Q: The target is DprA-like DNA processing chain A, and the binder is an 86-residue minibinder.

Target sequence: MKAQDAELAAWLKTNPAFVLGVTGSRGWTRRSSVWVPLTRMLRHHRRLVVRNGKARRGADRHVSDWAERFPDHLVLEDPHPADWGRHGNQAGFLRNQEMVDAGMDALMAWALPCEKKAPWCPPGEHPTHGTFDCVEKARAAGIPIHFSPEGMSW

Starting design: MEDLLQILGFKNGDEAFRKFFKLLMDFEENRILSDKGIEKVLKFIIIFIKLLKNTNDEDDREIYLELIKLAFDIVYEAVKNKKKKQ

A model of the two together, with the target as the first chain:
Amino acid sequence: MKAQDAELAAWLKTNPAFVLGVTGSRGWTRRSSVWVPLTRMLRHHRRLVVRNGKARRGADRHVSDWAERFPDHLVLEDPHPADWGRHGNQAGFLRNQEMVDAGMDALMAWALPCEKKAPWCPPGEHPTHGTFDCVEKARAAGIPIHFSPEGMSW
Amino acid sequence: MEDLLQILGFKNGDEAFRKFFKLLMDFEENRILSDKGIEKVLKFIIIFIKLLKNTNDEDDREIYLELIKLAFDIVYEAVKNKKKKQ
């Protein structure tokens, strides 16, 4: 367990909050589709920890911009940036496993369709591979998945 | 838009957004607003309506609509709770 995860777990014992993981495509542009459901989640659960992979653009960025508008006692962002320098192309997948292993109450996903035609693509339509990887890892851990906008399914 | 925020005592739109959510969370904790608290929420509704009218950004429009809805929900519940207490 990373020191960051242990520190958060200790904080949660005295500051109960809903732990929401987030994942999404780097090409996700519609900010309202991120901010509106996050705002509804905050109203419903009253306090959030938002576990975010911290991609520089797309859904991760919109989540960070949203979270910055609140004091930490209402919305605490839990950053999990990928270490591209150390792990190269595997950094995002390792970061996704790290996020899931730290535990979360749900995962919210903003998924664009994959436009790659690589031999390792699953058959048929599927999300961008980073988002798909995080979703599948959360599913394997029994974590409820919420796709946004509401009604979207993968 | 800065002029409206200044007249209502806020430095910028981010400050208004943050202060509205603090008031929302305080309300959710106590389920009661004073008459001054209700007045503040009504002022936030005015601010968000003005922001809604002055934007061409579809994302901002949807966000401001959600904030207006939340503000009306707070006022409705606060008034309803005062009548039950009496």

How does this design sit on the target?

A: All structures and outcomes here come from computation, not from measurement. The binder lays helices 2 and 4 against an arginine-rich surface. On helix 2, D14 forms a salt bridge with target R69, and F17 rests on target R69 and F70. Binder F21 meets target T39, L42 and F70, while M25 lies against target R46 and L74. Binder E28 has a backbone hydrogen bond to target R46.

Helix 4 supplies acids: E58 and D59 pair with target R30, D60 with target R31, E66 with target R40, and D73 with target R43. Binder D59 and E62 hydrogen-bond to target S32, I63 touches target S32 and W35, and L70 leans on target R43.

Q: The first step mutates the binder with F21W/E29N/D60R/E66H. What happens?

A: It is expected to reduce affinity greatly, so the start remains the running best. The variant cannot be placed reliably, leaving only the old contacts as a guide. Tryptophan may be too bulky where F21 fits against target T39, L42 and F70. D60R puts a positive charge where an acid pairs with target R31, and E66H removes the acidic partner of target R40. Binder E29 only grazes target R46. No single mutation can be blamed.

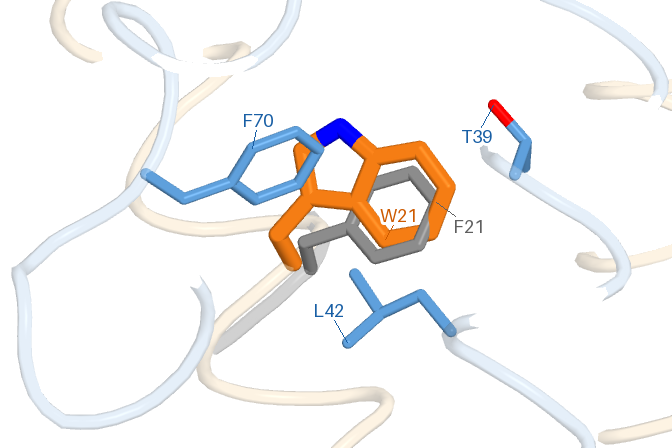
F21W with the variant overlaid on the earlier pose, showing the old side chain in gray, the new one in orange, and target T39, L42 and F70 in blue. Each close-up shows one of several predicted models, with close polar atoms joined by dashes; the discussion ignores those that don't recur across predictions.

Q: What about D59Q alone?

A: This is predicted to diminish binding sharply. Binder D59, near the start of helix 4, forms a salt bridge with target R30 and hydrogen-bonds to target S32 and the backbone of R31 and S32. A short carboxylate is well suited to accepting hydrogen bonds from backbone amides where a target helix begins. Glutamine is longer and neutral, and probably cannot reproduce that arrangement. No trustworthy pose emerges.

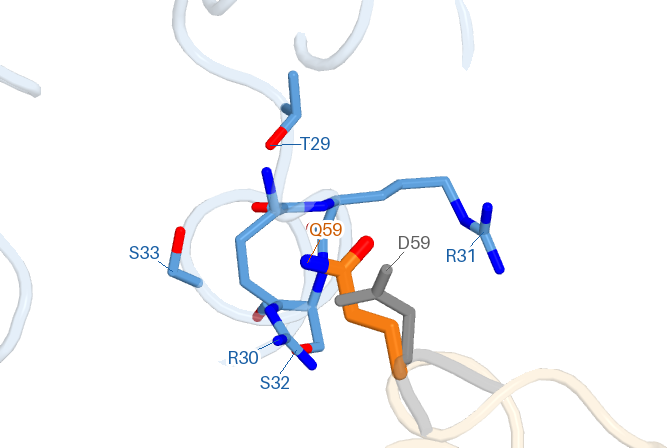
D59Q overlaid on the earlier pose, with target T29, R30, R31, S32 and S33.

Q: And E58D/D59K/D60N/E62Q?

A: The set is expected to reduce affinity and is dropped. The original acids engage target R30, R31 and S32, and the variant has no dependable placement. Removing most of that negative charge and adding a lysine plausibly makes a poor match for the arginines. The contacts do not explain why the loss is milder than with D59Q alone.

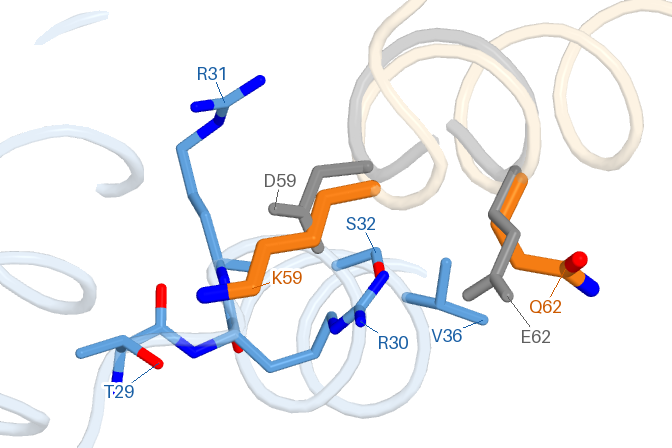
D59K and E62Q overlaid on the earlier pose, with target T29, R30, R31, S32 and V36.

Q: How does D59E/D60E/E66Q/D73G fare?

A: It is predicted to diminish binding greatly, and its pose is uncertain. Binder positions 59 and 60 keep their charge but grow longer, which may spoil their fit around target R30, R31 and S32. E66Q and D73G remove the acids that pair with target R40 and R43, and glycine can also loosen a helix. These effects cannot be separated here.

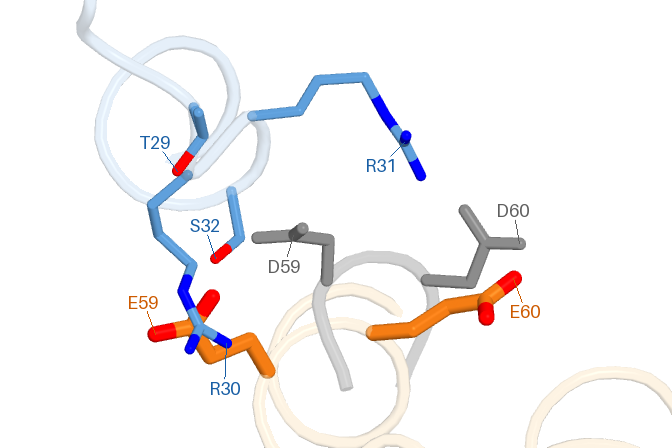
D59E and D60E overlaid on the earlier pose, with target T29, R30, R31 and S32.

Q: What does E66Q do by itself?

A: It is expected to reduce affinity, so the start still stands. The glutamine stays against target V36, but the salt bridge to target R40 becomes a hydrogen bond. The binder also shifts: its F17 picks up target W35, while its D73 loses the salt bridge to target R43. A neutral side chain of similar shape seems to give up charge pairing without enough in return.

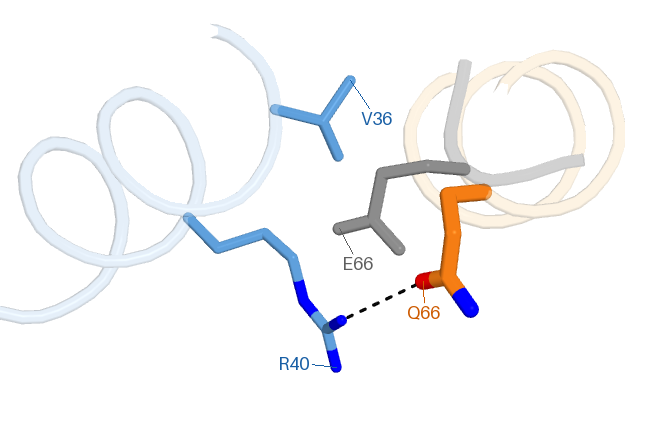
E66Q beside target V36 and R40, with the old binder overlaid on the new pose.

Q: Next is E28L/L65K/E66Y/L70F. What is the result?

A: This step is predicted to boost binding and becomes the running best. Binder Y66 gives up the salt bridge but lies against target V36, R40 and now T39. Binder F70 keeps the contact with target R43 and also reaches T39. On helix 2, L28 retains the backbone hydrogen bond and adds packing against target R43 and R46, while M25 gains target L42. Binder K65 has no lasting target contact.

Arginine has a hydrocarbon stem and a flat head, both of which can accept nonpolar neighbours. Broader packing may therefore outweigh the lost charge pair, though the credit belongs to the whole set.

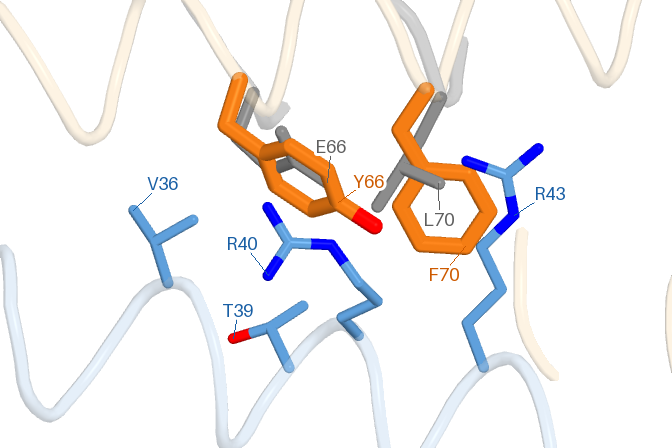
E66Y and L70F with target V36, T39, R40 and R43.

Q: On that design, what follows from L5F/F27I/Y66E/A78G?

A: Those mutations are expected to reduce affinity and are not kept. Glutamate at binder position 66 recovers the salt bridge to target R40 but loses target T39. Binder M25 also leaves target L42, and binder L28 leaves target R43. That fits a benefit from tyrosine's packing, but the other mutations, which make no consistent target contact, could disturb the binder's own fold.

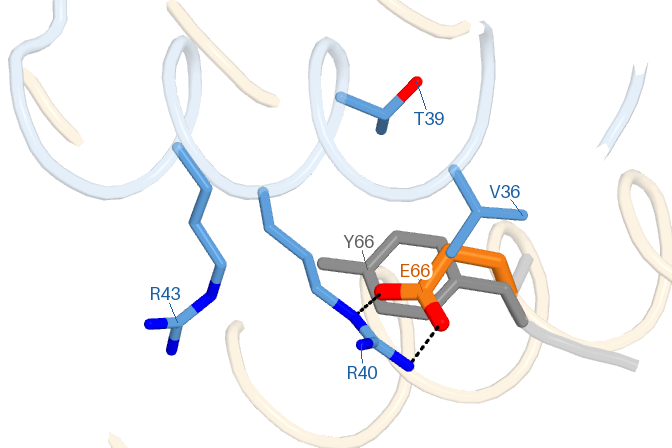
Y66E with target V36, T39, R40 and R43.

Q: What about L28V/E29R/Y66Q/K69M?

A: Binding is predicted to diminish greatly, with no reliable pose. Valine is shorter than the leucine that reaches target R43 and R46, and glutamine lacks the ring that covers target V36, T39 and R40. E29R adds positive charge near target R46. K69M removes a like charge near target R43, but any relief is apparently outweighed.

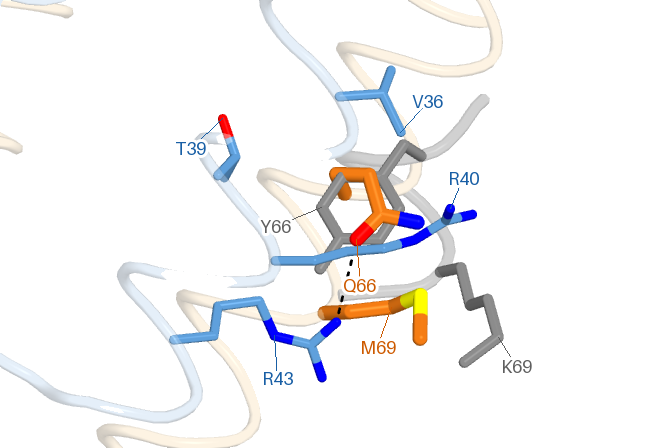
Y66Q and K69M with target V36, T39, R40 and R43.

Q: How does D59Q behave on this running best?

A: Again it is expected to reduce affinity sharply. Here binder D59 still hydrogen-bonds to target S32 and the backbone of R31 and S32, although it shows no salt bridge to target R30. With glutamine, the binder has no convincing placement. The same result in both designs suggests that the hydrogen-bond geometry matters, beyond that particular charge pair.

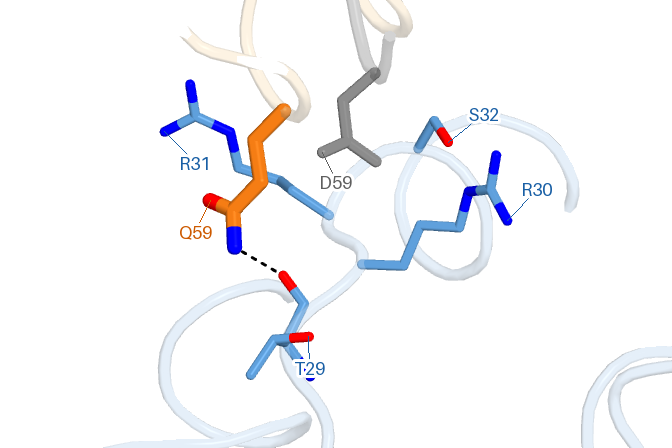
D59Q with target T29, R30, R31 and S32.

Q: And D73L?

A: That is predicted to diminish binding greatly. Leucine still touches target R43 but cannot form the aspartate's salt bridge. Binder F21 also loses target T39, and binder L28 loses target R43. Binder K69 no longer sits close to that arginine, yet this does not compensate. Target R43 seems to need a countercharge alongside its nonpolar neighbours.

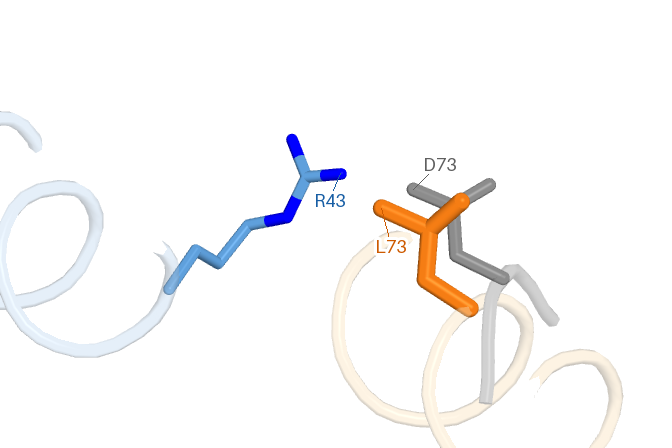
D73L beside target R43.

Q: What does E58F do?

A: Predicted affinity is essentially unchanged, and the running best stays. Binder E58 forms a salt bridge with target R30, whereas phenylalanine rests against the same arginine. Either the interactions are worth about the same, or this position contributes little.

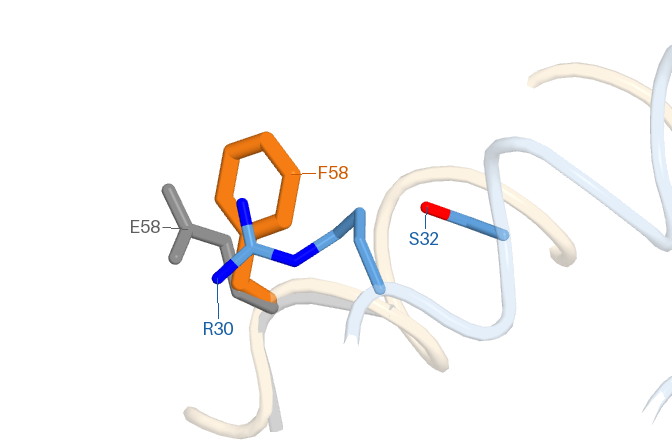
E58F with target R30 and S32.

Q: What about R31E, at the binder's own R31?

A: It is expected to reduce affinity. This loop arginine sits near the like charge of target R46, and the glutamate makes no persistent target contact. Reversing the charge might look helpful, but no salt bridge appears, and the contacts do not explain the loss.

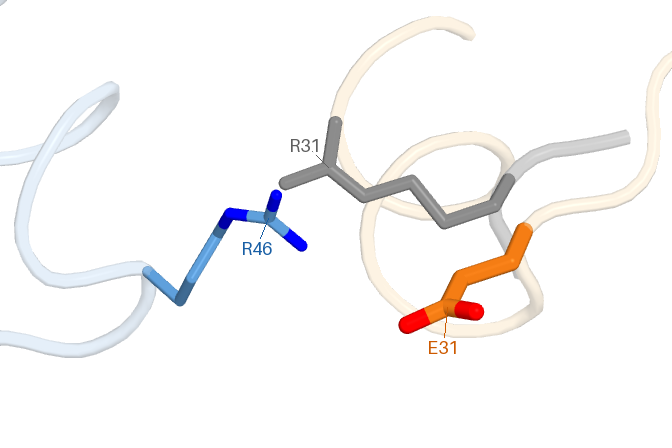
Binder R31E with target R46.

Q: How does F17R turn out?

A: The mutation is predicted to diminish binding severely, leaving the pose unresolved. In the running best, the ring of binder F17 lies against target R69. An arginine there would replace that packing surface with a positive charge beside another, a likely source of repulsion.

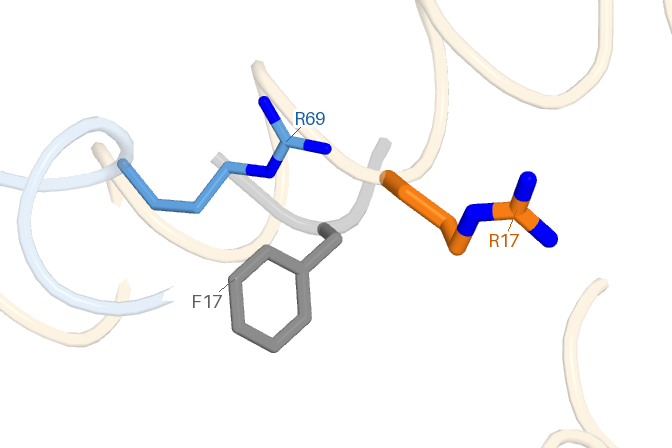
F17R beside target R69.

Q: And K22T?

A: This one is expected to enhance affinity and is carried forward in the running best. Binder K22, on helix 2, has no regular target contact, and threonine only brushes target P71. Removing a positive charge may help against so many arginines, but the slight contact offers little explanation by itself.

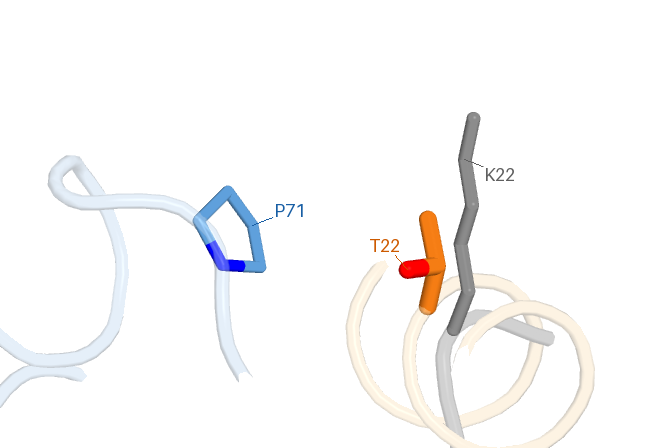
K22T with target P71.

Q: What comes of F17L/D57E/E62D/D73E?

A: It is predicted to diminish binding greatly and is discarded. Binder L17 loses target R69 and only skims target W35. In the binder's loop, D57E gives up a salt bridge to target R31, while on helix 4, E62D loses target S32. Binder E73 still pairs with target R43 but no longer packs against it. The pose moves, and target R46 loses both its contact with binder M25 and its backbone hydrogen bond with binder L28. Each swap preserves chemical class, so together they suggest that length and shape matter too.

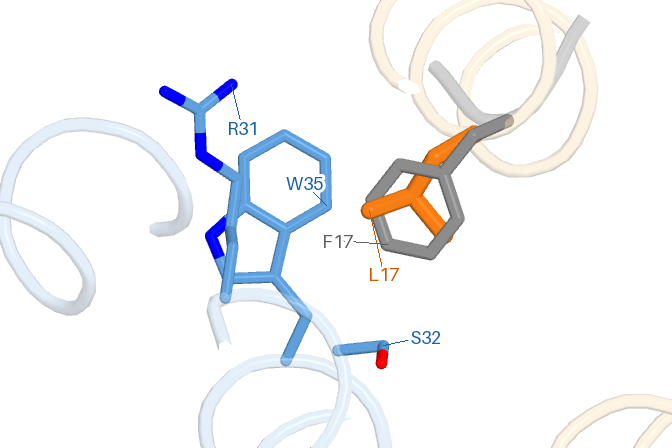
F17L with target R31, S32 and W35, the old binder overlaid on the new pose.

Q: What does G37D do?

A: It is predicted to boost binding and joins the running best. Neither glycine nor aspartate at this spot on binder helix 3 holds a target contact, though binder R18 now rests on target P71. The effect is probably indirect: replacing glycine may steady the helix, or the added negative charge may suit the arginine-rich surface.

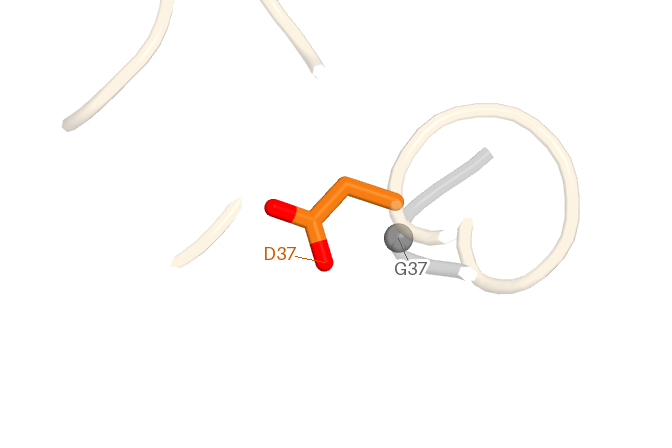
G37D, with no target residue near enough to be drawn.

Q: Which design is best overall?

A: The one carrying K22T/E28L/G37D/L65K/E66Y/L70F. Together these mutations are expected to enhance affinity greatly over the start, and the interface is modelled with confidence.

Final design: MEDLLQILGFKNGDEAFRKFFTLLMDFLENRILSDKDIEKVLKFIIIFIKLLKNTNDEDDREIYKYLIKFAFDIVYEAVKNKKKKQ

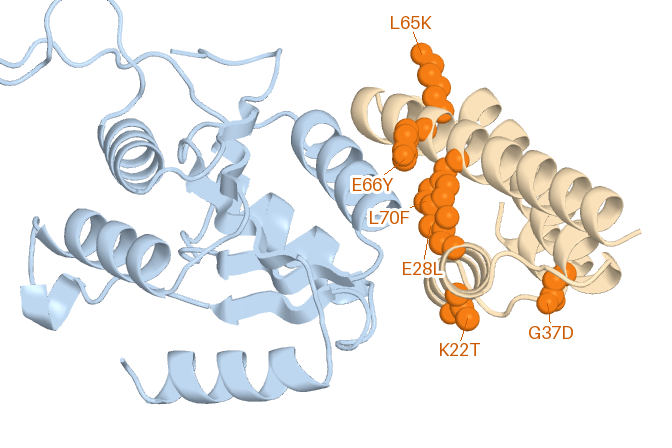
The whole final complex, with the target pale blue, the binder pale orange, and side chains that differ from the start as orange spheres.

Q: So what does this target want from a binder?

A: The predictions favor precisely placed acids combined with broad nonpolar packing. Single mutations make the clearest case for aspartate at binder position 59, facing target R30, R31 and S32, and for aspartate at 73, paired with target R43. They also favor phenylalanine over arginine at binder position 17, against target R69. Binder D14, D57 and D60 add further salt bridges.

Across the middle, the predictions favor binder L28, Y66 and F70 as a group, joining F21 and M25 over the target surface from V36 to R46. Binder position 58 accepts either glutamate or phenylalanine, and T22 and D37 help with little or no direct contact.

They disfavor lengthening or neutralizing binder D59, removing the charge at 73, and placing glutamine at 66 or a positive charge at 17. Extra negative charge is no guarantee, as binder R31E shows, and even a set of conservative swaps can cost much of the predicted affinity.